The starting design is a 116-residue nanobody (VHH) modelled against a type II toxin-antitoxin system VapC family toxin from Saprospirales.

Target sequence: MNGKFLLDTNAVIGLLGGDAGLVQLLQSAVWVGVPVIVELEFLSFPNLSSSDEVLFAQFKNRVEIISLDAADTALLQQIIQLRRGFNLKLPDTIIAATALQRQAALLSNDAVFRRISSLSLQTF

Starting nanobody: QVQLQESGGGLVQPGGSLRLSCAASGDVSNILILGWYRQSPGKQRELVATINNAGRTRHVYSVKGRFTISRENAKNAWYLQMNSLKPEDTGVYYCHAFFIIRPASWGQGTQVTVSS

The predicted pose of the binder on its target:
Amino acid sequence: MNGKFLLDTNAVIGLLGGDAGLVQLLQSAVWVGVPVIVELEFLSFPNLSSSDEVLFAQFKNRVEIISLDAADTALLQQIIQLRRGFNLKLPDTIIAATALQRQAALLSNDAVFRRISSLSLQTF
Amino acid sequence: QVQLQESGGGLVQPGGSLRLSCAASGDVSNILILGWYRQSPGKQRELVATINNAGRTRHVYSVKGRFTISRENAKNAWYLQMNSLKPEDTGVYYCHAFFIIRPASWGQGTQVTVSS
């Protein structure tokens, strides 16, 4: 977990926008992951410029984009268990389960993730 | 590796202006966030402004409306235009390149002194 971070969409927005806390925190990172659902959400914003797309592509080349693969039965089971156990929306369960699978701290300000006691949650 | 070199510091009267420059050399295409930090006497280094590769800028509240970060892509350089300078702006100013995963690069710093 030291130096391993998984980012939600708002963390990606904040980091690429130069948020001082996120920049400082991630300078020590040894691994950064982004669930593919976060990439989809970022790239689907209605006024995203072509320069923003280029910036995201540069960022994407430095981090791991984590797919939701039908063959990854352990991850899928964990998503199901989190959704049932904590009454979370499906995107949130995918994000949380991915962080747990990768033994990473989830960077998020969303209070819903506090429900999951096993999740390492880092606000920013 | 990226090397950063600042210039443009100096002594200026309150209300005056300075333009800091930061030249980057080496593998500059990997820089995600470009920025300026400052260290005032007796204080820790703090963020002043950032610019990303999409051209979006962020300035801390204490300098908003007075300082403007900008970038000149053709020269691999960026700038901090500092207007309406105040004594509390005195400090060493550092340019900063953020890459994610690998360590950030820092310049050596340039002194800005605002005094009557």
């Amino acid at each position: 977990m030291n130096g391993k971070f998984l980012l939600d969409t708002n963390a990606v927005i904040g980091l690429l926008g130069g948020d001082a806390g996120l920049v400082q925190l991630l300078q020590s990172a040894v691994w950064v992951g982004v669930p593919v659902i976060v990439e989809l959400e970022f790239l689907s914003f209605p006024n995203l410029s072509s320069s923003d797309e280029v910036l995201f592509a540069q960022f994407k080349n430095r981090v791991e984009i984590i797919s939701l693969d039908a063959a990854d039965t352990a991850l899928l089971q964990q998503i199901i268990q989190l959704r049932r156990g904590f009454n979370l929306k499906l995107p949130d369960t995918i994000i949380a389960a991915t962080a747990l699978q990768r033994q990473a701290a989830l960077l998020s300000n969303d209070a819903v993730f506090r429900r999951i006691s096993s999740l390492s949650l880092q606000t920013f | 590796q990226v090397q950063l070199q600042e210039s443009g510091g100096g002594l200026v009267q309150p209300g005056g202006s300075l333009r800091l420059s930061c030249a980057a050399s080496g593998d500059v295409s990997n820089i995600l966030i470009l920025g300026w930090y400052r260290q005032s006497p007796g204080k820790q280094r703090e963020l002043v402004a950032t610019i990303n590769n999409a051209g979006r800028t962020r300035h801390v509240y204490s300098v908003k409306g007075r300082f403007t970060i900008s970038r000149e892509n053709a020269k691999n350089a960026w700038y901090l235009q500092m207007n309406s300078l105040k004594p509390e702006d005195t400090g060493v100013y550092y340019c900063h390149a953020f890459f994610i995963i690998r360590p950030a690069s820092w310049g050596q710093g340039t002194q800005v002194t605002v005094s009557s």

Numbering runs sequentially along each chain, not by an antibody scheme. The structures, like the effects of each sequence change, are inferred from computer predictions rather than measured.

All three CDRs meet a largely helical face of the target. In CDR1, L32 lies against target Q58 and F59, and I33 against target L16 and G18. CDR2 adds polar contacts, including salt bridges from R56 to target D52 and from R58 to target D19. In CDR3, F98 nestles among target L15, V23, L26 and Q27, while I100 and I101 reach the strand carrying target V32. This design is the first reference, meaning the best so far, on which each candidate is built.

## Candidate 1: F98I and F99E

Changing these CDR3 neighbours together scores below the reference. Of the target residues surrounding F98, isoleucine reaches only V23, while E99 keeps the backbone hydrogen bond to target R62. Losing the ring's broad coverage is a plausible cause, though the added negative charge could also matter.

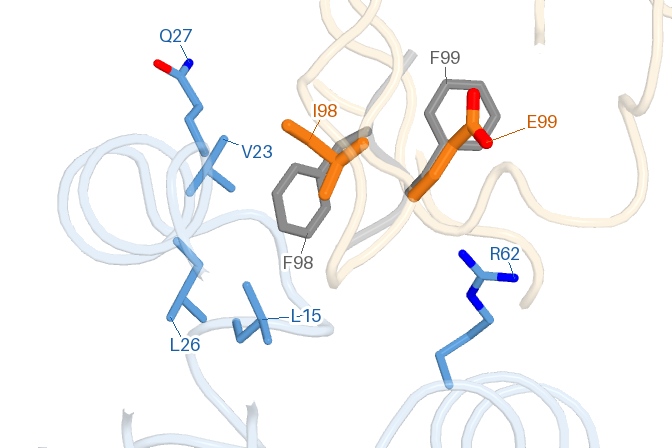
F98I and F99E near target L15, V23, L26, Q27 and R62, with old side chains gray, new ones orange and target residues blue. These views use one predicted model apiece and draw its polar contacts as dashes; the text goes by what most predictions agree on, which may be fewer bonds.

## Candidate 2: S29R and I101N

With S29R in CDR1 and I101N in CDR3, the design falls below the reference. Position 29 only grazes target Q58 either way. N101 trades packing on target W31 and V32 for hydrogen bonds to the backbone of target V32 and R62. Those bonds may not repay the lost nonpolar contact.

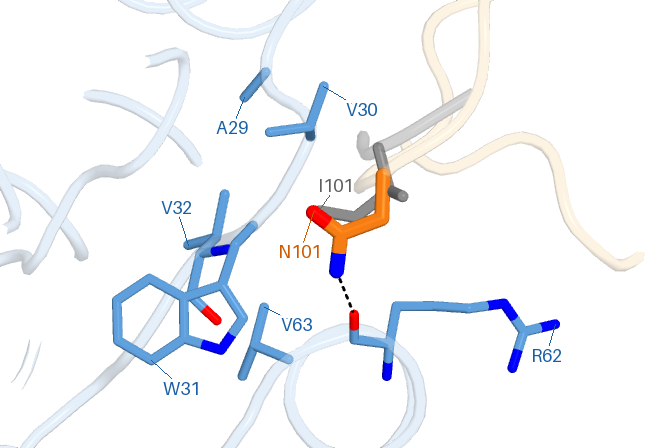
I101N beside target V30, W31, V32 and R62.

## Candidate 3: N30R and I101V

The combination of N30R and I101V scores above the reference. In CDR1, R30 keeps the backbone hydrogen bond to target R62 but loses asparagine's other contacts there and brings two positive charges close together. The smaller V101 stays nonpolar, resting on target V30 and V32 instead of W31 and V32. These contacts don't clearly explain the gain. Both changes carry forward.

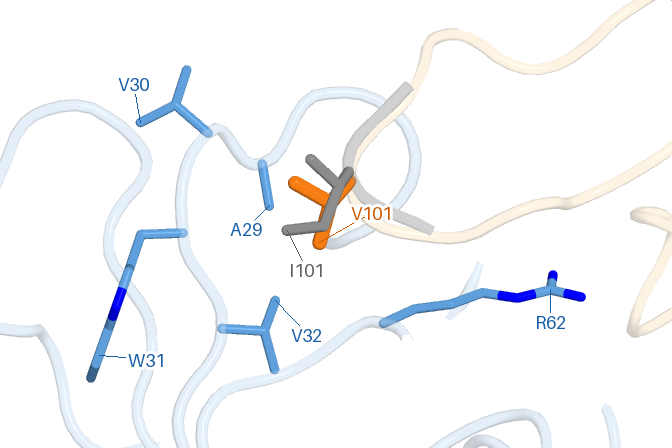
I101V with target V30, W31 and V32.

## Candidate 4: N53T

N53T, in CDR2, scores about level with the reference. Threonine preserves the hydrogen bond to target Q58 and adds some packing there, while binder R58 loses contact with target G18. Either small polar residue seems adequate, and N53 stays.

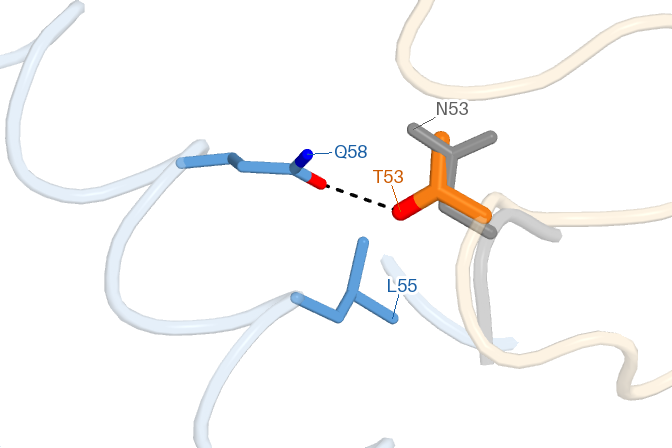
N53T next to target L55 and Q58.

## Candidate 5: N52Q and F99Y

Pairing N52Q in CDR2 with F99Y in CDR3 lands far below the reference, with no reliable placement on the target. In the reference, N52 hydrogen-bonds to the backbone of target L16 and leans on target L55, while F99 bonds to target R62 through its backbone. Glutamine's extra methylene could spoil the fit at 52, but there are no trustworthy new contacts to check.

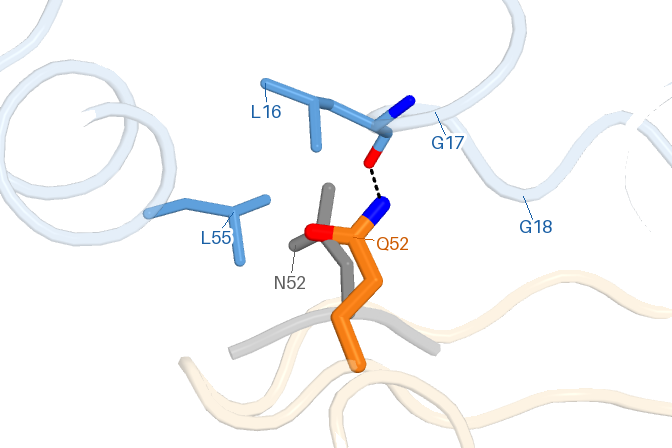
N52Q among target L16, G17, G18 and L55.

## Candidate 6: H96Y and V101I

H96Y with V101I, both in CDR3, scores below the reference. Tyrosine gives up histidine's hydrogen bond to target Q27 and lies against target V23 instead. Isoleucine returns from target V30 to W31, keeping V32. Either the lost bond or the reversal at 101 could be responsible.

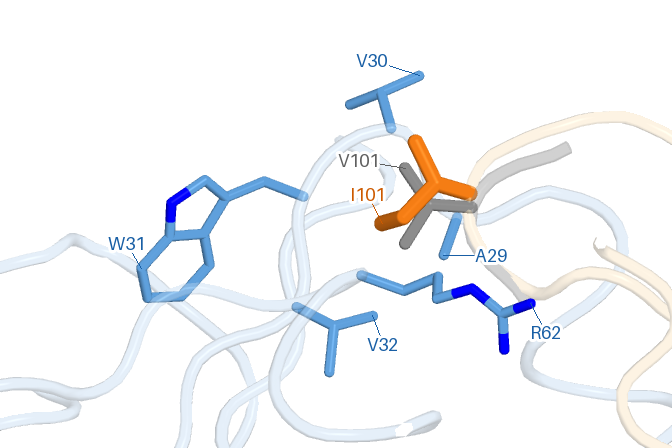
V101I alongside target V30, W31 and V32.

## Candidate 7: T50L and R56S

Making T50L and R56S in CDR2 drops the design far below the reference. Leucine sits on target G18 as threonine does. Serine, short and uncharged, cannot replace arginine's salt bridge to target D52 and makes no lasting contact. That missing charge pair is the likelier cost.

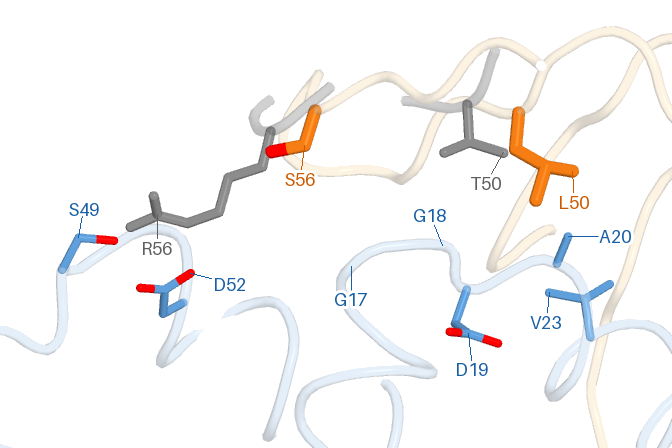
T50L and R56S with target G18, D19, S49 and D52.

## Candidate 8: I33A and F98L

The I33A and F98L candidate scores far below the reference and yields no dependable pose. Both changes shrink hydrophobic side chains: I33 covers target L16 and G18, and F98 fills the patch around target L15, V23 and L26. Together they probably remove too much buried surface.

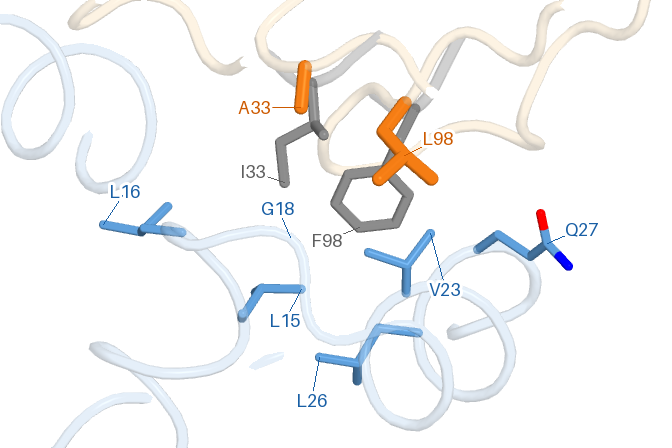
I33A and F98L, laid onto the earlier design's pose, near target L15, L16, G18, V23 and L26.

## Candidate 9: I33N and R102W

I33N plus R102W also comes out far below the reference, and its position on the target is uncertain. Asparagine puts a polar amide where isoleucine meets target L16. In CDR3, bulky tryptophan replaces an arginine that only brushes target Q27 and A29. Position 33 may need hydrophobic bulk, though neither change there is made alone.

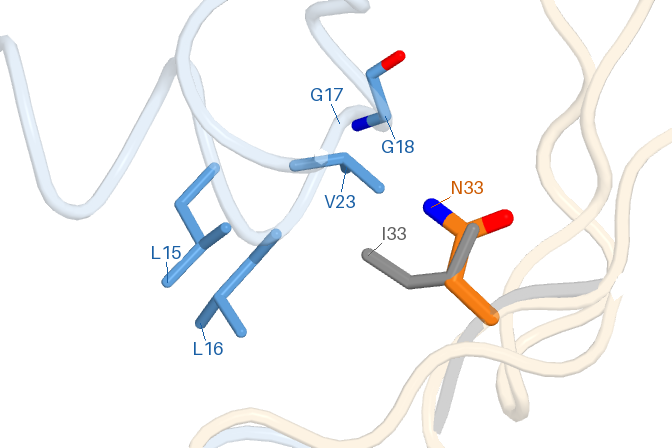
I33N, laid onto the earlier design's pose, near target L15, L16, G18 and V23.

## Candidate 10: L32F and N52Y

Introducing L32F in CDR1 and N52Y in CDR2 scores below the reference. Leucine touches target Q58 and R62, and F32 extends this to target L16, L55 and F59. Y52 bonds to the backbone of target L15 and G18 as well as L16. However, binder N53 loses its bond to target Q58, and binder A54 leaves target S51 and L55. The tyrosine may be displacing its CDR2 neighbours.

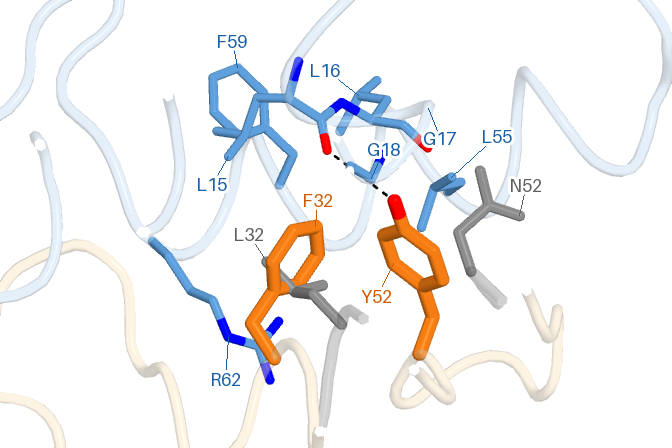
L32F and N52Y with target L15, L16, G18, L55, F59 and R62.

## Candidate 11: A54F and R56F

Two CDR2 phenylalanines, A54F and R56F, put the design far below the reference. F54 adds target V54 to alanine's contacts with target S51 and L55. F56 abandons target D52 for G17. As with serine at 56, the salt bridge disappears, and extra nonpolar contact apparently cannot compensate.

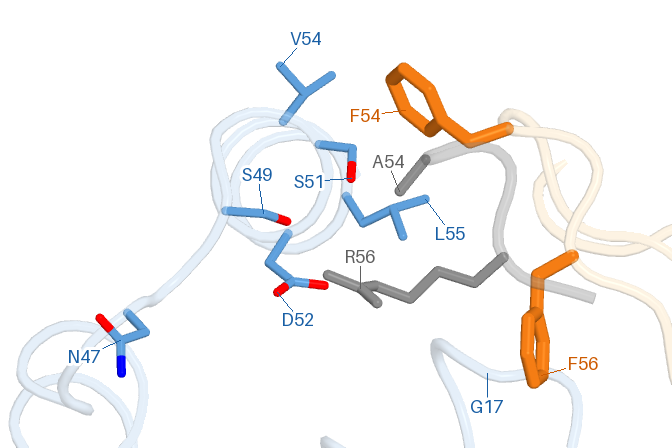
A54F and R56F near target G17, S51, D52, V54 and L55.

## Candidate 12: A54Y

A54Y alone scores below the reference. Like phenylalanine, tyrosine adds contact with target V54, but binder N52 now loses its packing on target L55. A large ring here seems to disturb the loop's fit even with R56 present.

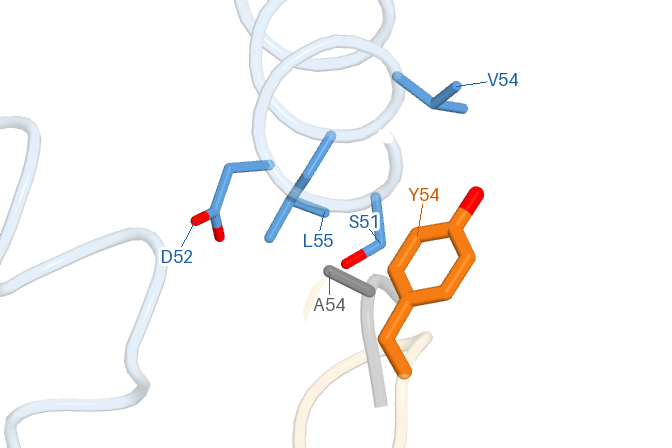
A54Y beside target S51, V54 and L55.

## Candidate 13: R30S and R58N

R30S with R58N leaves the score essentially unchanged. Serine retains the backbone bond to target R62 without the nearby like charge. In CDR2, N58 loses arginine's salt bridge to target D19 and backbone bond to target G17, and only skims that stretch. Meanwhile, framework Y37 gains a hydrogen bond to target Q27. The D19 bridge looks dispensable, although gains may be masking its loss. The reference keeps both arginines.

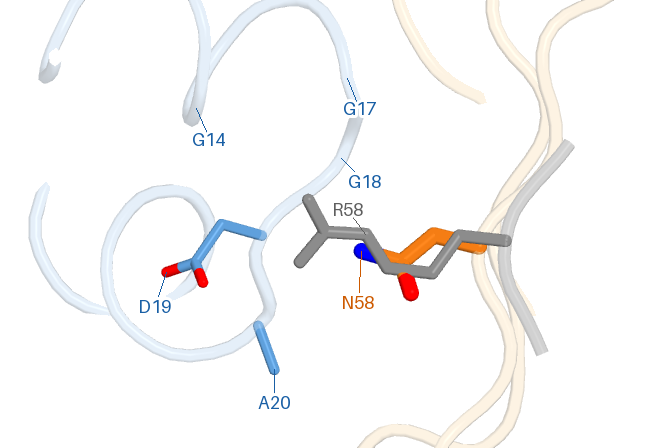
R58N near target G17, G18 and D19.

## Candidate 14: F99Y and A104P

Together, F99Y and A104P in CDR3 score above the reference. Y99 loses the backbone bond to target R62 and stays only in light contact, while P104 rests on target Q27 as alanine does. The contacts don't account for the improvement, though proline might steady the loop. Both changes carry forward. This tolerance of Y99 also points toward N52Q as the trouble in candidate 5.

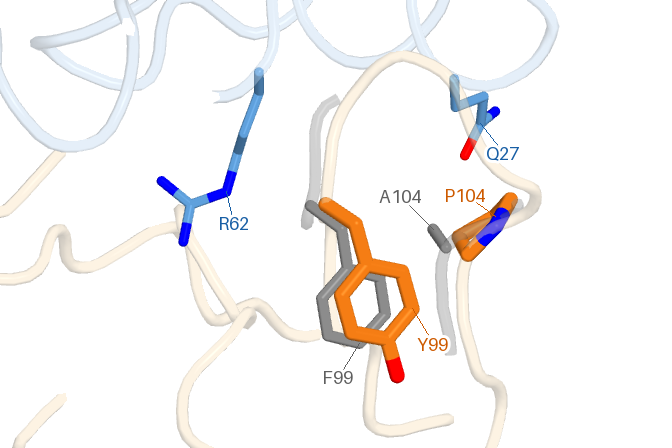
F99Y and A104P with target Q27 and R62.

## Candidate 15: L32F

On its own, L32F scores above the reference and is kept. In this background, leucine makes only glancing contacts, whereas phenylalanine sits firmly against target L16, Q58, F59 and R62. The larger ring appears to fill a partly hydrophobic space between target helices. That suggests N52Y is the liability in candidate 10, although the backgrounds differ.

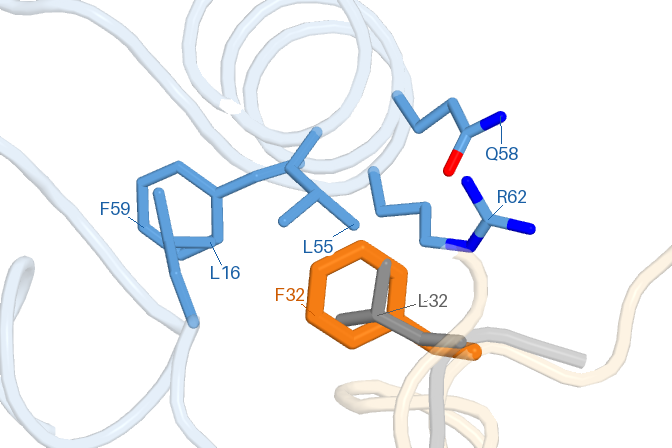
L32F among target L16, L55, Q58, F59 and R62.

## Candidate 16: N52W and R56Y

N52W and R56Y take the design far below the reference. Tryptophan spreads over target L16, G17, G18 and L55 but loses asparagine's bond to the L16 backbone. Y56 lies on target L55, giving up the hydrogen bond to target S51 and the salt bridge to target D52. Binder I33 also loses target L15 and V23. Bulk again seems a poor substitute for well-placed polar groups in CDR2.

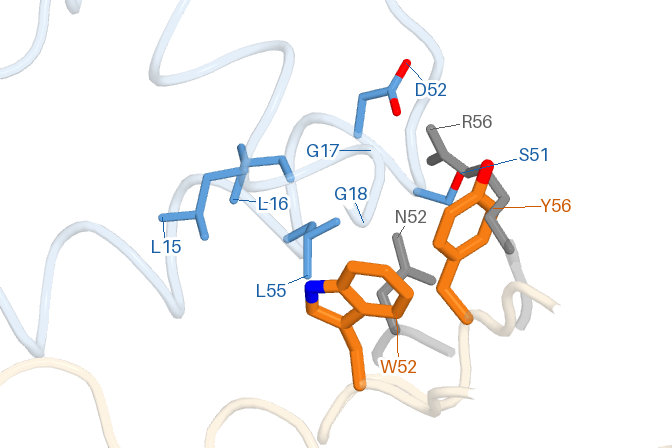
N52W and R56Y with target L16, G18, S51, D52 and L55.

## Candidate 17: F98I and I100G

With F98I and I100G, the score is far below the reference and no convincing pose emerges. The ring that covers target L15, V23 and L26 is gone, as is the side chain lying on target V32, F59 and R62. CDR3 probably loses much of its hydrophobic footing, and glycine may also loosen the loop.

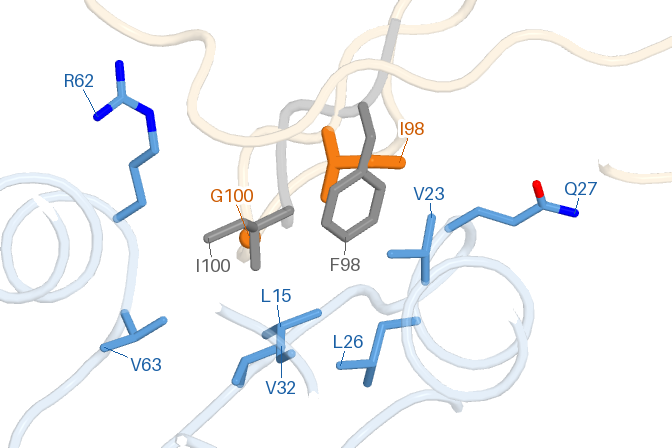
F98I and I100G, laid onto the earlier design's pose, near target L15, V23, L26, V32 and R62.

## Candidate 18: R30G and T50L

R30G combined with T50L scores below the reference. Glycine preserves the backbone bond to target R62. Leucine reaches target V23 but cannot make the hydrogen bond that T50 now forms to the backbone of target G18. Binder I33 loses target L15 and V23, and binder Y37 loses target Q24. Leucine may be crowding I33, though glycine's flexibility could contribute.

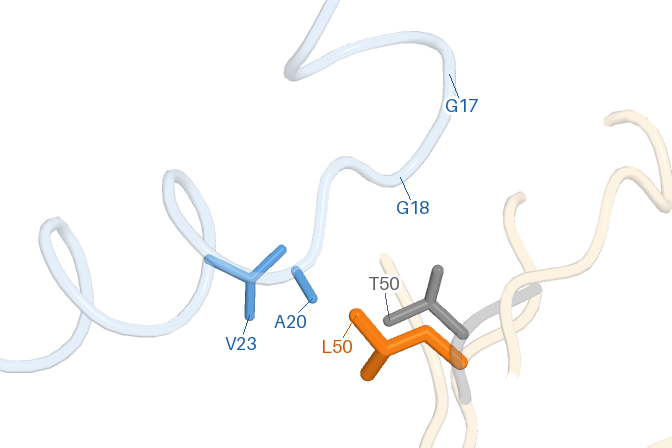
T50L beside target G17, G18, A20 and V23.

## The resulting design

Candidate 15 is the overall best, carrying N30R, L32F, F99Y, I101V and A104P. It scores far above the starting design, and its predicted interface is a confident one.

Final nanobody: QVQLQESGGGLVQPGGSLRLSCAASGDVSRIFILGWYRQSPGKQRELVATINNAGRTRHVYSVKGRFTISRENAKNAWYLQMNSLKPEDTGVYYCHAFYIVRPPSWGQGTQVTVSS

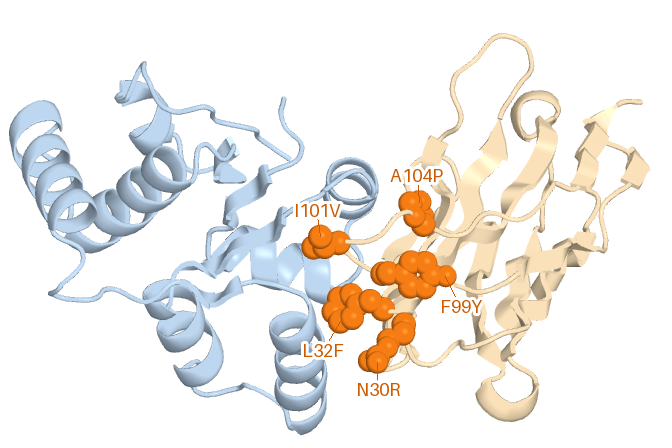
The final complex, with the target pale blue, the binder pale orange and side chains that differ from the start as orange spheres.

The predictions favor a well-filled hydrophobic centre. The clearest evidence is for phenylalanine at binder position 32, against target L16, Q58, F59 and R62. Paired changes also support keeping F98 and I33 over target L15 and V23, and I100 on target V32 and F59. Valine at 101 suits the neighbouring strand in the model, though its contribution, like those of R30, Y99 and P104, is never isolated.

Around that centre, the predictions favor compact or polar side chains: T50 and N52 bonding to the target backbone at G18 and L16, asparagine or threonine at 53 for target Q58, a small residue at 54, and H96 facing target Q27. Arginine at 56, paired with target D52, appears especially important, since every candidate replacing it scores far below its reference. Positions 30 and 58 look more forgiving. The changes to avoid, on these predictions, are shrinking the central hydrophobic residues, removing the charge at 56 and adding aromatic bulk at 52, 54 or 56, even where it creates new contacts.